# Reshaping a nanobody against a C-lysozyme inhibitor

The nanobody covered a loop-rich surface on a C-lysozyme inhibitor from Alcaligenaceae, where nonpolar side chains lay among charged ones near the end of the target's chain.

Target: MNKAFQISILALSTLLTAPATAAEIDGKNITEAAGADNALAAEFQRIMKPITPDAPWVESFGVTTTPEIEAVGGKVYDVYRGCKPNDCPTEVYVLLYDRENNKFVSGAFIRSQFKDLTLTESAITWLGDTNTVRAGAIGKHLY

Starting nanobody: EVQLVESGGGVVQPGGSLRLSCVASRIPVALFRMAWYRQTPGNQRDWLATINILGNQYYADSVKGRFTVSRDNAKNTVYLQMNSLRPEDTALYYCRDEFSRYWGQGTLVTVSS

Predicted complex (target, then binder):
């Protein structure tokens, strides 16, 4: 038998360190992900800081969904979306999370007004380092 | 509580068409992002299409040009029109609003000669 398989212990150790970190947030909404990853939780508080004074519900993540995936400019992001409890259509955040660097890079918070189920006004606050390409990707999830 | 009921699945030959329906209760579909997913055994659910509150439509590359998402606000229903069906489109199909924590039973589509 080839002794090269015994040397694989070093390669296996390398593989174990990388995949285990990525798997901790897979398939989790932001509330669950923040519970599993303190760095993600801290990053959320950082990027949402401009919003919190006027929309304190964001500190508890609101009503959240399973993250979607966006490929933007050759990089893949987790897209976390949350909304205001009991008033979900009117206040929504969308955030792009970079797993490799453990950062919320870009995002938006949108307030919307409706009359008889018709959208009449929206106000967007852009968050983090949001260039026009990432803003376009975020926009797909705002509405 | 919100309920979404998928229907319209069935058996069709390659190249055929089907229209799936998703009837919502307790939310107006006009105010929510609504999406279609599918799942084959042993795999995660794949996103296919989204219609947002402005009526803009977004598609996965695998279905773009063949599938069309739409909605009828008066019937509180979201549709997935599937054309040019292929054997790899065989799956259990689900609709979902942005706040669903649970997947329903879905509707089965089988594309087979």
């Amino acid at each position: 038998m080839n002794k090269a398989f015994q040397i694989s212990i070093l390669a296996l150790s390398t593989l174990l360190t990388a995949p285990a970190t990525a798997a901790e947030i897979d398939g989790k909404n932001i509330t669950e992900a923040a519970g599993a990853d303190n760095a993600l939780a801290a990053e959320f508080q950082r990027i949402m800081k401009p919003i919190t004074p006027d929309a304190p519900w964001v500190e508890s993540f609101g009503v959240t969904t399973t993250p979607e995936i966006e490929a933007v400019g050759g990089k893949v992001y987790d897209v976390y979306r949350g909304c205001k409890p009991n008033d979900c259509p009117t206040e929504v955040y969308v955030l792009l999370y970079d797993r490799e660097n453990n950062k919320f890079v870009s995002g938006a918070f949108i307030r919307s007004q409706f009359k008889d189920l018709t959208l009449t006004e929206s106000a967007i606050t852009w968050l983090g380092d949001t260039n026009t390409v990432r803003a376009g990707a975020i926009g797909k999830h705002l509405y | 509580e919100v309920q979404l009921v998928e229907s319209g699945g069935g058996v069709v030959q390659p190249g055929g068409s089907l229209r799936l329906s998703c009837v919502a209760s307790r939310i107006p579909v006009a105010l929510f992002r609504m999406a279609w997913y599918r799942q084959t055994p042993g795999n995660q659910r794949d996103w296919l299409a989204t219609i947002n509150i402005l009526g803009n439509q977004y598609y996965a590359d695998s279905v773009k040009g063949r599938f069309t998402v739409s909605r009828d606000n008066a019937k509180n229903t979201v549709y997935l029109q599937m054309n040019s069906l292929r054997p790899e489109d065989t799956a259990l199909y689900y609709c979902r609003d942005e706040f669903s924590r649970y997947w329903g039973q879905g509707t089965l589509v089988t594309v087979s000669s």

The surface included the target's Pro89, Phe114 and Leu117, a stretch from Arg81 to Cys88, and the terminal Tyr143. Numbering runs sequentially along each chain, without an antibody scheme. All structures and changes in binding here were computed, and none was measured. Each candidate carried swaps in the nanobody and was compared with the baseline, the best design up to then.

## 1. Arg33 to Met

Arg33, in CDR1, formed a salt bridge with the target's Glu68 and lay against Tyr143 and the like-charged Arg81. Predicted affinity fell sharply with Met. No reliable binding pose emerged, perhaps because Met lacks arginine's charged, hydrogen-bonding tip.

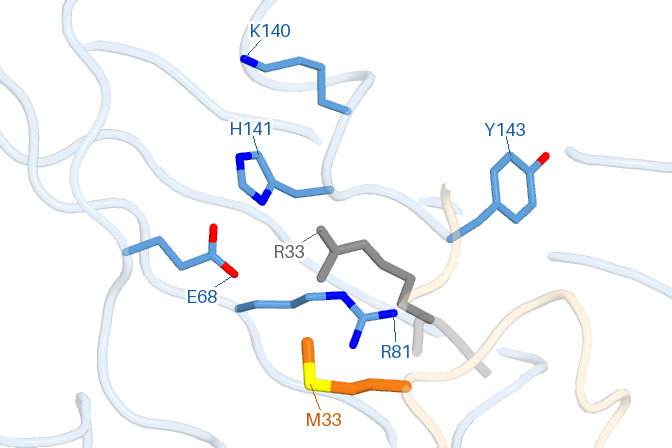
Arg33 (gray) to Met (orange), with the target's Glu68, Arg81 and Tyr143 in blue. Each close-up shows one of several predicted models, with close polar atoms joined by dashes; only those that persist from model to model count as bonds in the text.

## 2. Ile53 to Val

In CDR2, Ile53 touched the target's Phe114 and Tyr143, sharing a backbone hydrogen bond with the latter. The swap was predicted to be tolerated. Val kept these contacts, so the extra carbon seemed dispensable, though the baseline retained Ile.

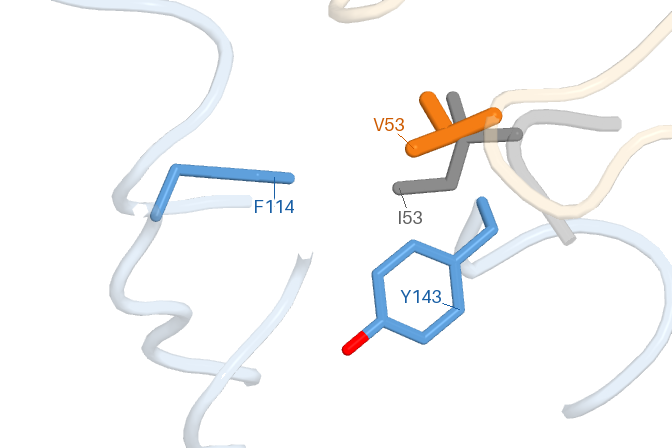
Ile53 to Val beside the target's Phe114 and Tyr143.

## 3. Leu54 to Phe

Neighbouring Leu54 also rested on the target's Tyr143. The Phe variant was predicted to bind much worse. Its placement was uncertain, and a rigid ring may have been too bulky here.

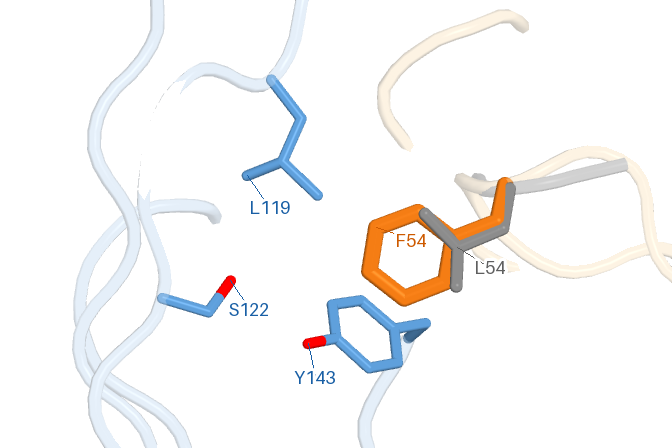
Leu54 to Phe, overlaid on the earlier pose near the target's Leu119 and Tyr143.

## 4. Arg33 to Tyr, Tyr58 to Ile, Arg96 to Leu

Arg33 paired with the target's Glu68, Tyr58 in CDR2 leaned on Lys140, and Arg96 in CDR3 grazed Thr66. Together, the swaps were predicted to be severely damaging. The pose became unreliable. Losing Arg33 could explain that, but the other swaps may have contributed.

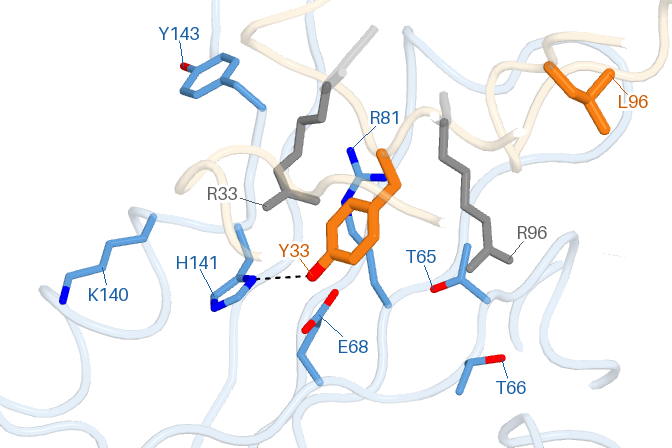
Arg33 to Tyr and Arg96 to Leu near the target's Thr66, Glu68 and Arg81.

## 5. Leu31 to Lys

Leu31, in CDR1, nestled against the target's Pro89, Phe114 and Leu117. Lys was predicted to boost binding and entered the baseline. It preserved those contacts and added a hydrogen bond to the backbone of the target's Asp116. Its long stem probably stood in for leucine while its amine reached a polar partner.

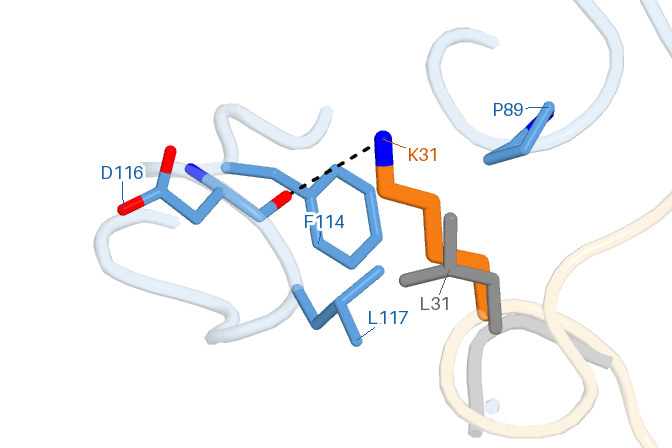
Leu31 to Lys among the target's Pro89, Phe114, Asp116 and Leu117.

## 6. Phe99 to Trp

In CDR3, Phe99 now lay across the target's Val63 to Thr65, Arg81 to Cys83, and Cys88. Predicted affinity rose with Trp, which was carried forward.

The larger ring reached the target's Val92 while giving up Val63 and Thr64, and plausibly filled this patch more completely. Elsewhere, Arg33 lost contact with the target's Tyr143, as did Tyr58 with Lys140.

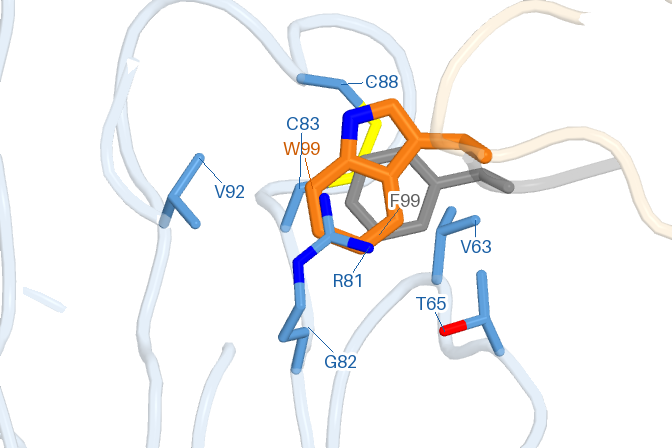
Phe99 to Trp against the target's Arg81, Cys83, Cys88 and Val92.

## 7. Pro28 to Ile, Arg33 to Tyr, Glu98 to Asp

Pro28 in CDR1 touched the target's Leu117, and Glu98 in CDR3 formed a salt bridge with Arg81. Arg33 now met the target's His141 and hydrogen-bonded to the Lys140 backbone. The combination was predicted to diminish binding greatly. With no dependable pose, the missing arginine was again only a suspect.

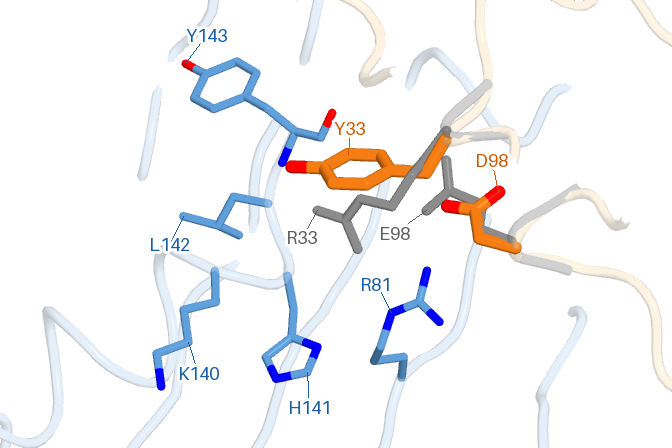
Arg33 to Tyr and Glu98 to Asp, overlaid on the earlier pose by the target's Arg81, Lys140 and His141.

## 8. Asn52 to Ile, Trp99 to Thr, Arg101 to Leu

Asn52 in CDR2 touched the target's Tyr143, Trp99 covered the patch around Cys83, and Arg101 in CDR3 brushed Thr64. This candidate was predicted to bind worse.

Ile52 still met the target's Tyr143, Leu101 had no lasting partner, and Thr99 reached only Val63 and Cys88. Losing the large ring was the likeliest cause, even though Arg33 and Tyr58 regained contacts.

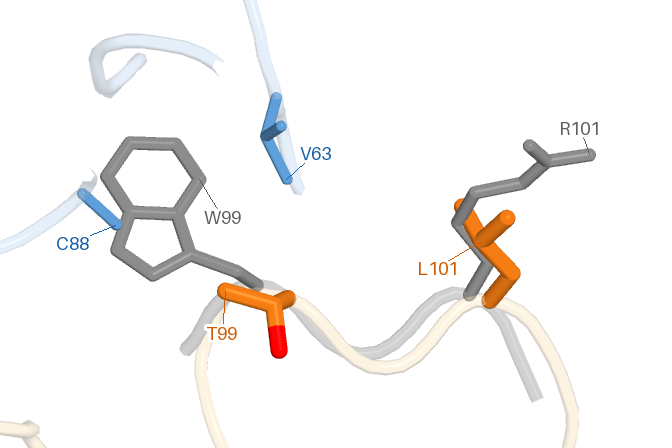
Trp99 to Thr and Arg101 to Leu, with the old binder overlaid on the new pose near the target's Val63 and Cys88.

## 9. Phe32 to Tyr

Phe32, in CDR1, sat against the target's Pro89. Predicted affinity held steady with Tyr, and the baseline stood. The ring kept its contact, and the hydroxyl apparently added little.

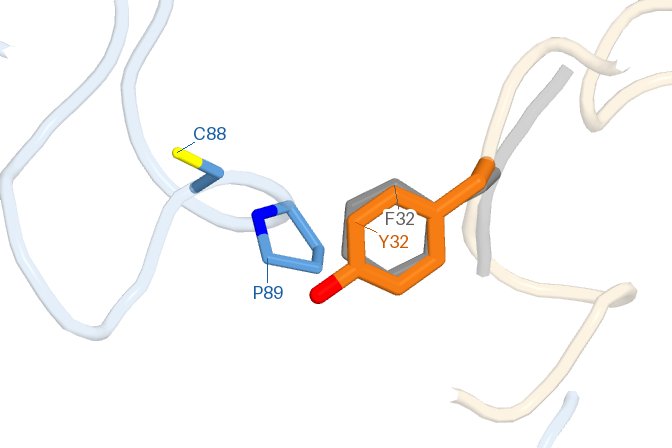
Phe32 to Tyr beside the target's Cys88 and Pro89.

## 10. Ile53 to Met

Ile53 still bridged the target's Phe114 and Tyr143. Met was predicted to be tolerated, without displacing the baseline. Both contacts and the backbone hydrogen bond survived, suggesting room for various nonpolar shapes.

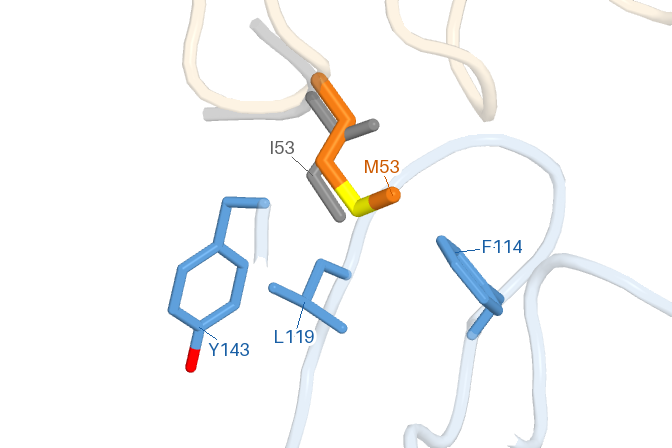
Ile53 to Met near the target's Phe114, Leu119 and Tyr143.

## 11. Ala30 to Met, Phe32 to Trp, Arg33 to Asp

These CDR1 residues touched the target's Leu117, Pro89 and His141, respectively. Predicted affinity dropped steeply. The nanobody found no convincing pose, which could reflect crowding, the charge reversal at position 33, or both.

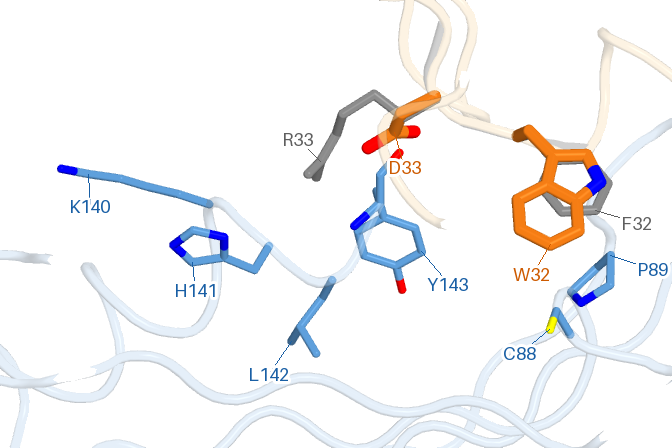
Arg33 to Asp and Phe32 to Trp, overlaid on the earlier pose by the target's Pro89, Lys140 and His141.

## 12. Phe32 to Tyr, Tyr58 to Phe, Glu98 to Ile

Phe32 rested on the target's Pro89, Tyr58 had no consistent partner, and Glu98 paired with Arg81. The set was predicted to be advantageous and became the baseline.

Tyr32 stayed on the target's Pro89, Phe58 skimmed Lys140, and Arg33 recovered Tyr143. Ile98 traded the salt bridge for nonpolar contact with Arg81, whose side chain has a hydrocarbon stem. Since Tyr32 alone had been neutral, the gain probably involved position 58 or 98, but neither was tested separately.

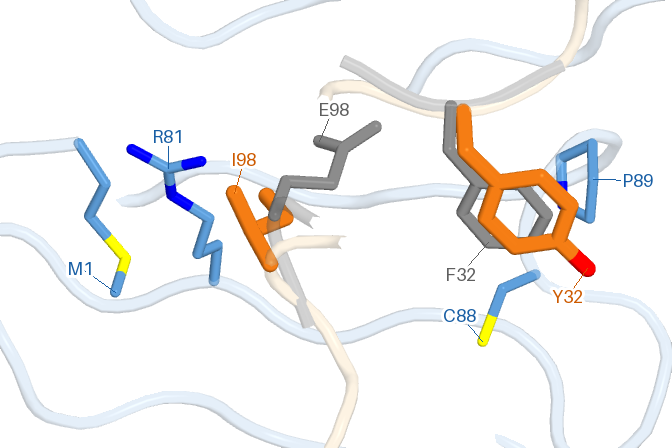
Glu98 to Ile and Phe32 to Tyr near the target's Arg81 and Pro89.

## 13. Tyr32 to Glu

Tyr32 held its ring against the target's Pro89. Glu was predicted to be highly damaging. It scarcely reached the proline, while Arg33 lost the target's His141 and Ile98 lost Arg81. Aromatic rings pair well with proline, and a carboxylate likely made a poor substitute.

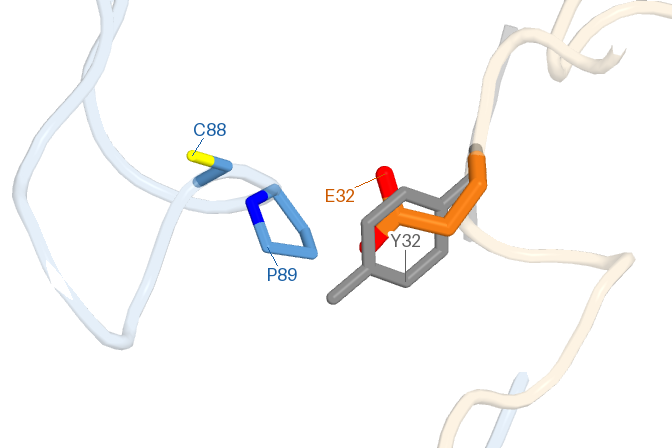
Tyr32 to Glu beside the target's Cys88 and Pro89.

## 14. Lys31 to His

Lys31 touched the target's Pro89, Phe114 and Leu117, though its Asp116 hydrogen bond was absent from this baseline. His left predicted affinity about level and was not adopted. It kept the packing and bonded to the Asp116 backbone, while Pro28 lost the target's Leu117. Either residue seemed able to combine packing with a polar group.

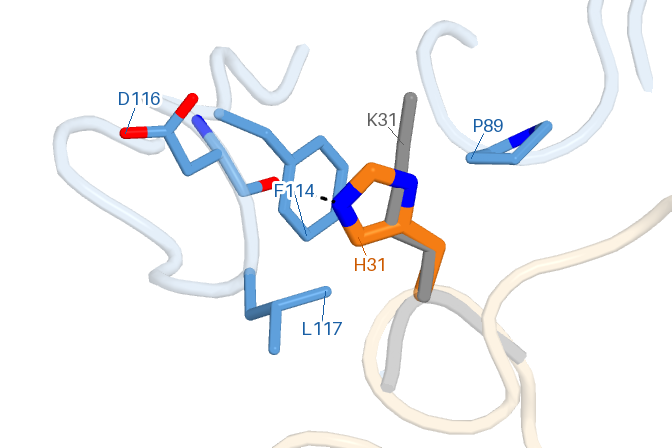
Lys31 to His among the target's Pro89, Phe114, Asp116 and Leu117.

## 15. Lys31 to Leu, Tyr32 to Phe, Arg33 to Asp

Lys31 and Tyr32 flanked the target's Pro89. Arg33 touched the target's His141 and Tyr143 and hydrogen-bonded to the backbones of Lys140 and Leu142. The candidate was predicted to bind far worse and had no credible pose. Leu31 and Phe32 had both been accommodated in the starting design, pointing toward Asp33, which cannot donate arginine's side-chain hydrogen bonds.

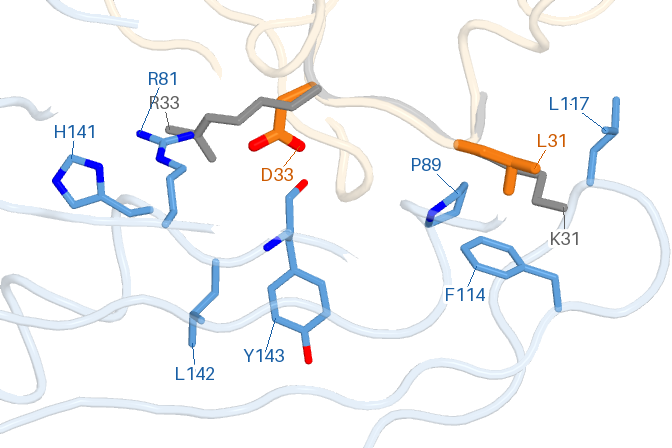
Arg33 to Asp and Lys31 to Leu, overlaid on the earlier pose near the target's Pro89, His141 and Tyr143.

## 16. Thr50 to Ile

Thr50, in CDR2, made no sustained contact with the target. The swap was predicted to leave binding essentially unchanged, so Thr stayed. Ile found no partner either, and the accompanying loss of Ile98's contact with the target's Arg81 had no evident cost.

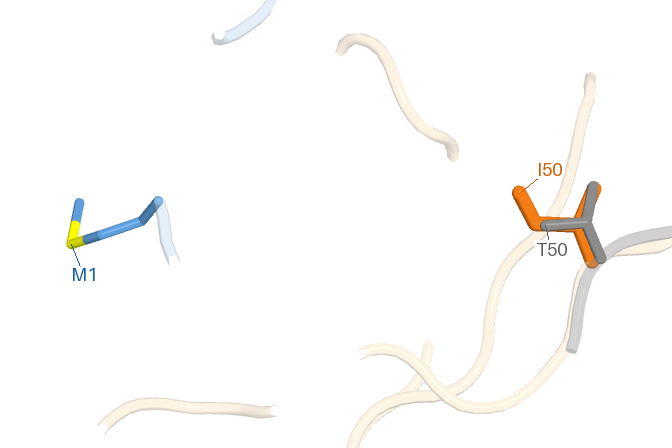
Thr50 to Ile, with the target's Met1.

## 17. Lys31 to Leu, Ile53 to Thr, Trp99 to Phe

Lys31 and Ile53 both touched the target's Phe114, while Trp99 spanned the patch from Val63 to Val92. These swaps were predicted to diminish binding.

Leu31 kept its packing, but Phe99 missed the target's Val92, and Thr53 lost Phe114 while adding a hydrogen bond to the Tyr143 backbone. Arg33 also let go of the target's Lys140 and His141. Undoing two earlier gains probably mattered, leaving Thr53's own effect unclear.

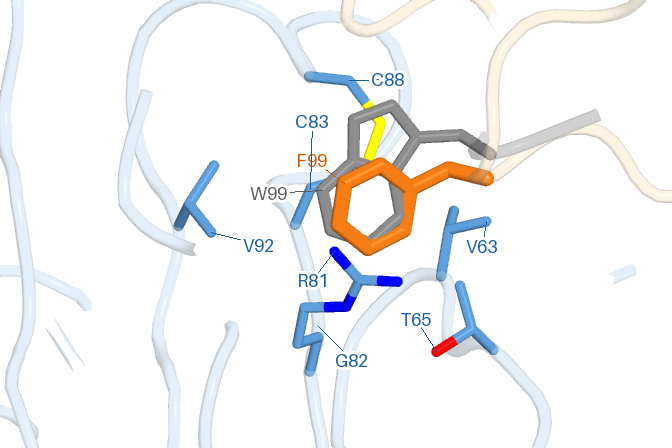
Trp99 to Phe against the target's Val63, Cys83, Cys88 and Val92.

## What this target wants

Candidate 12 was the best overall, carrying Lys31, Tyr32, Phe58, Ile98 and Trp99. It had a confidently modelled interface and was predicted to bind far better than the start.

Final nanobody: EVQLVESGGGVVQPGGSLRLSCVASRIPVAKYRMAWYRQTPGNQRDWLATINILGNQFYADSVKGRFTVSRDNAKNTVYLQMNSLRPEDTALYYCRDIWSRYWGQGTLVTVSS

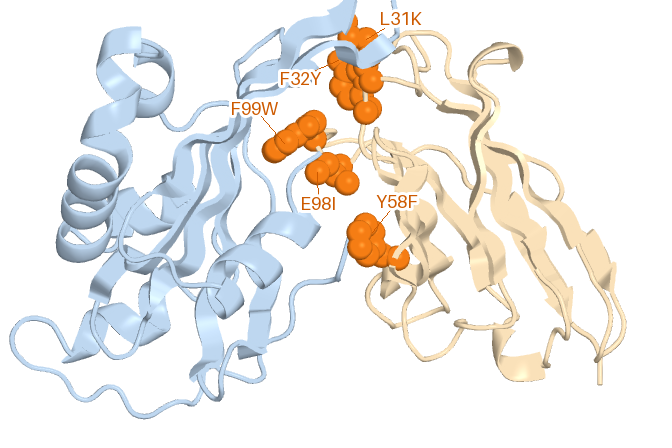
The final complex, with the target pale blue, the nanobody pale orange and changed side chains as orange spheres.

The predictions favored a large aromatic at nanobody position 99, with Trp covering the target's Cys83, Cys88 and Val92. At 31, they favored Lys or His, which could pack against the target's Pro89, Phe114 and Leu117 while offering a hydrogen bond. Position 32 suited Phe or Tyr against Pro89.

Around the target's Tyr143, they favored keeping Arg33 and Leu54, with Ile, Val or Met at 53. The salt bridge from position 98 appeared dispensable, at least alongside the other swaps in candidate 12.

The predictions argued against Glu at 32, Phe at 54 and, less directly, a small residue at 99. Above all, they discouraged replacing Arg33: every candidate without it was predicted to bind far worse, although only Met was tested alone.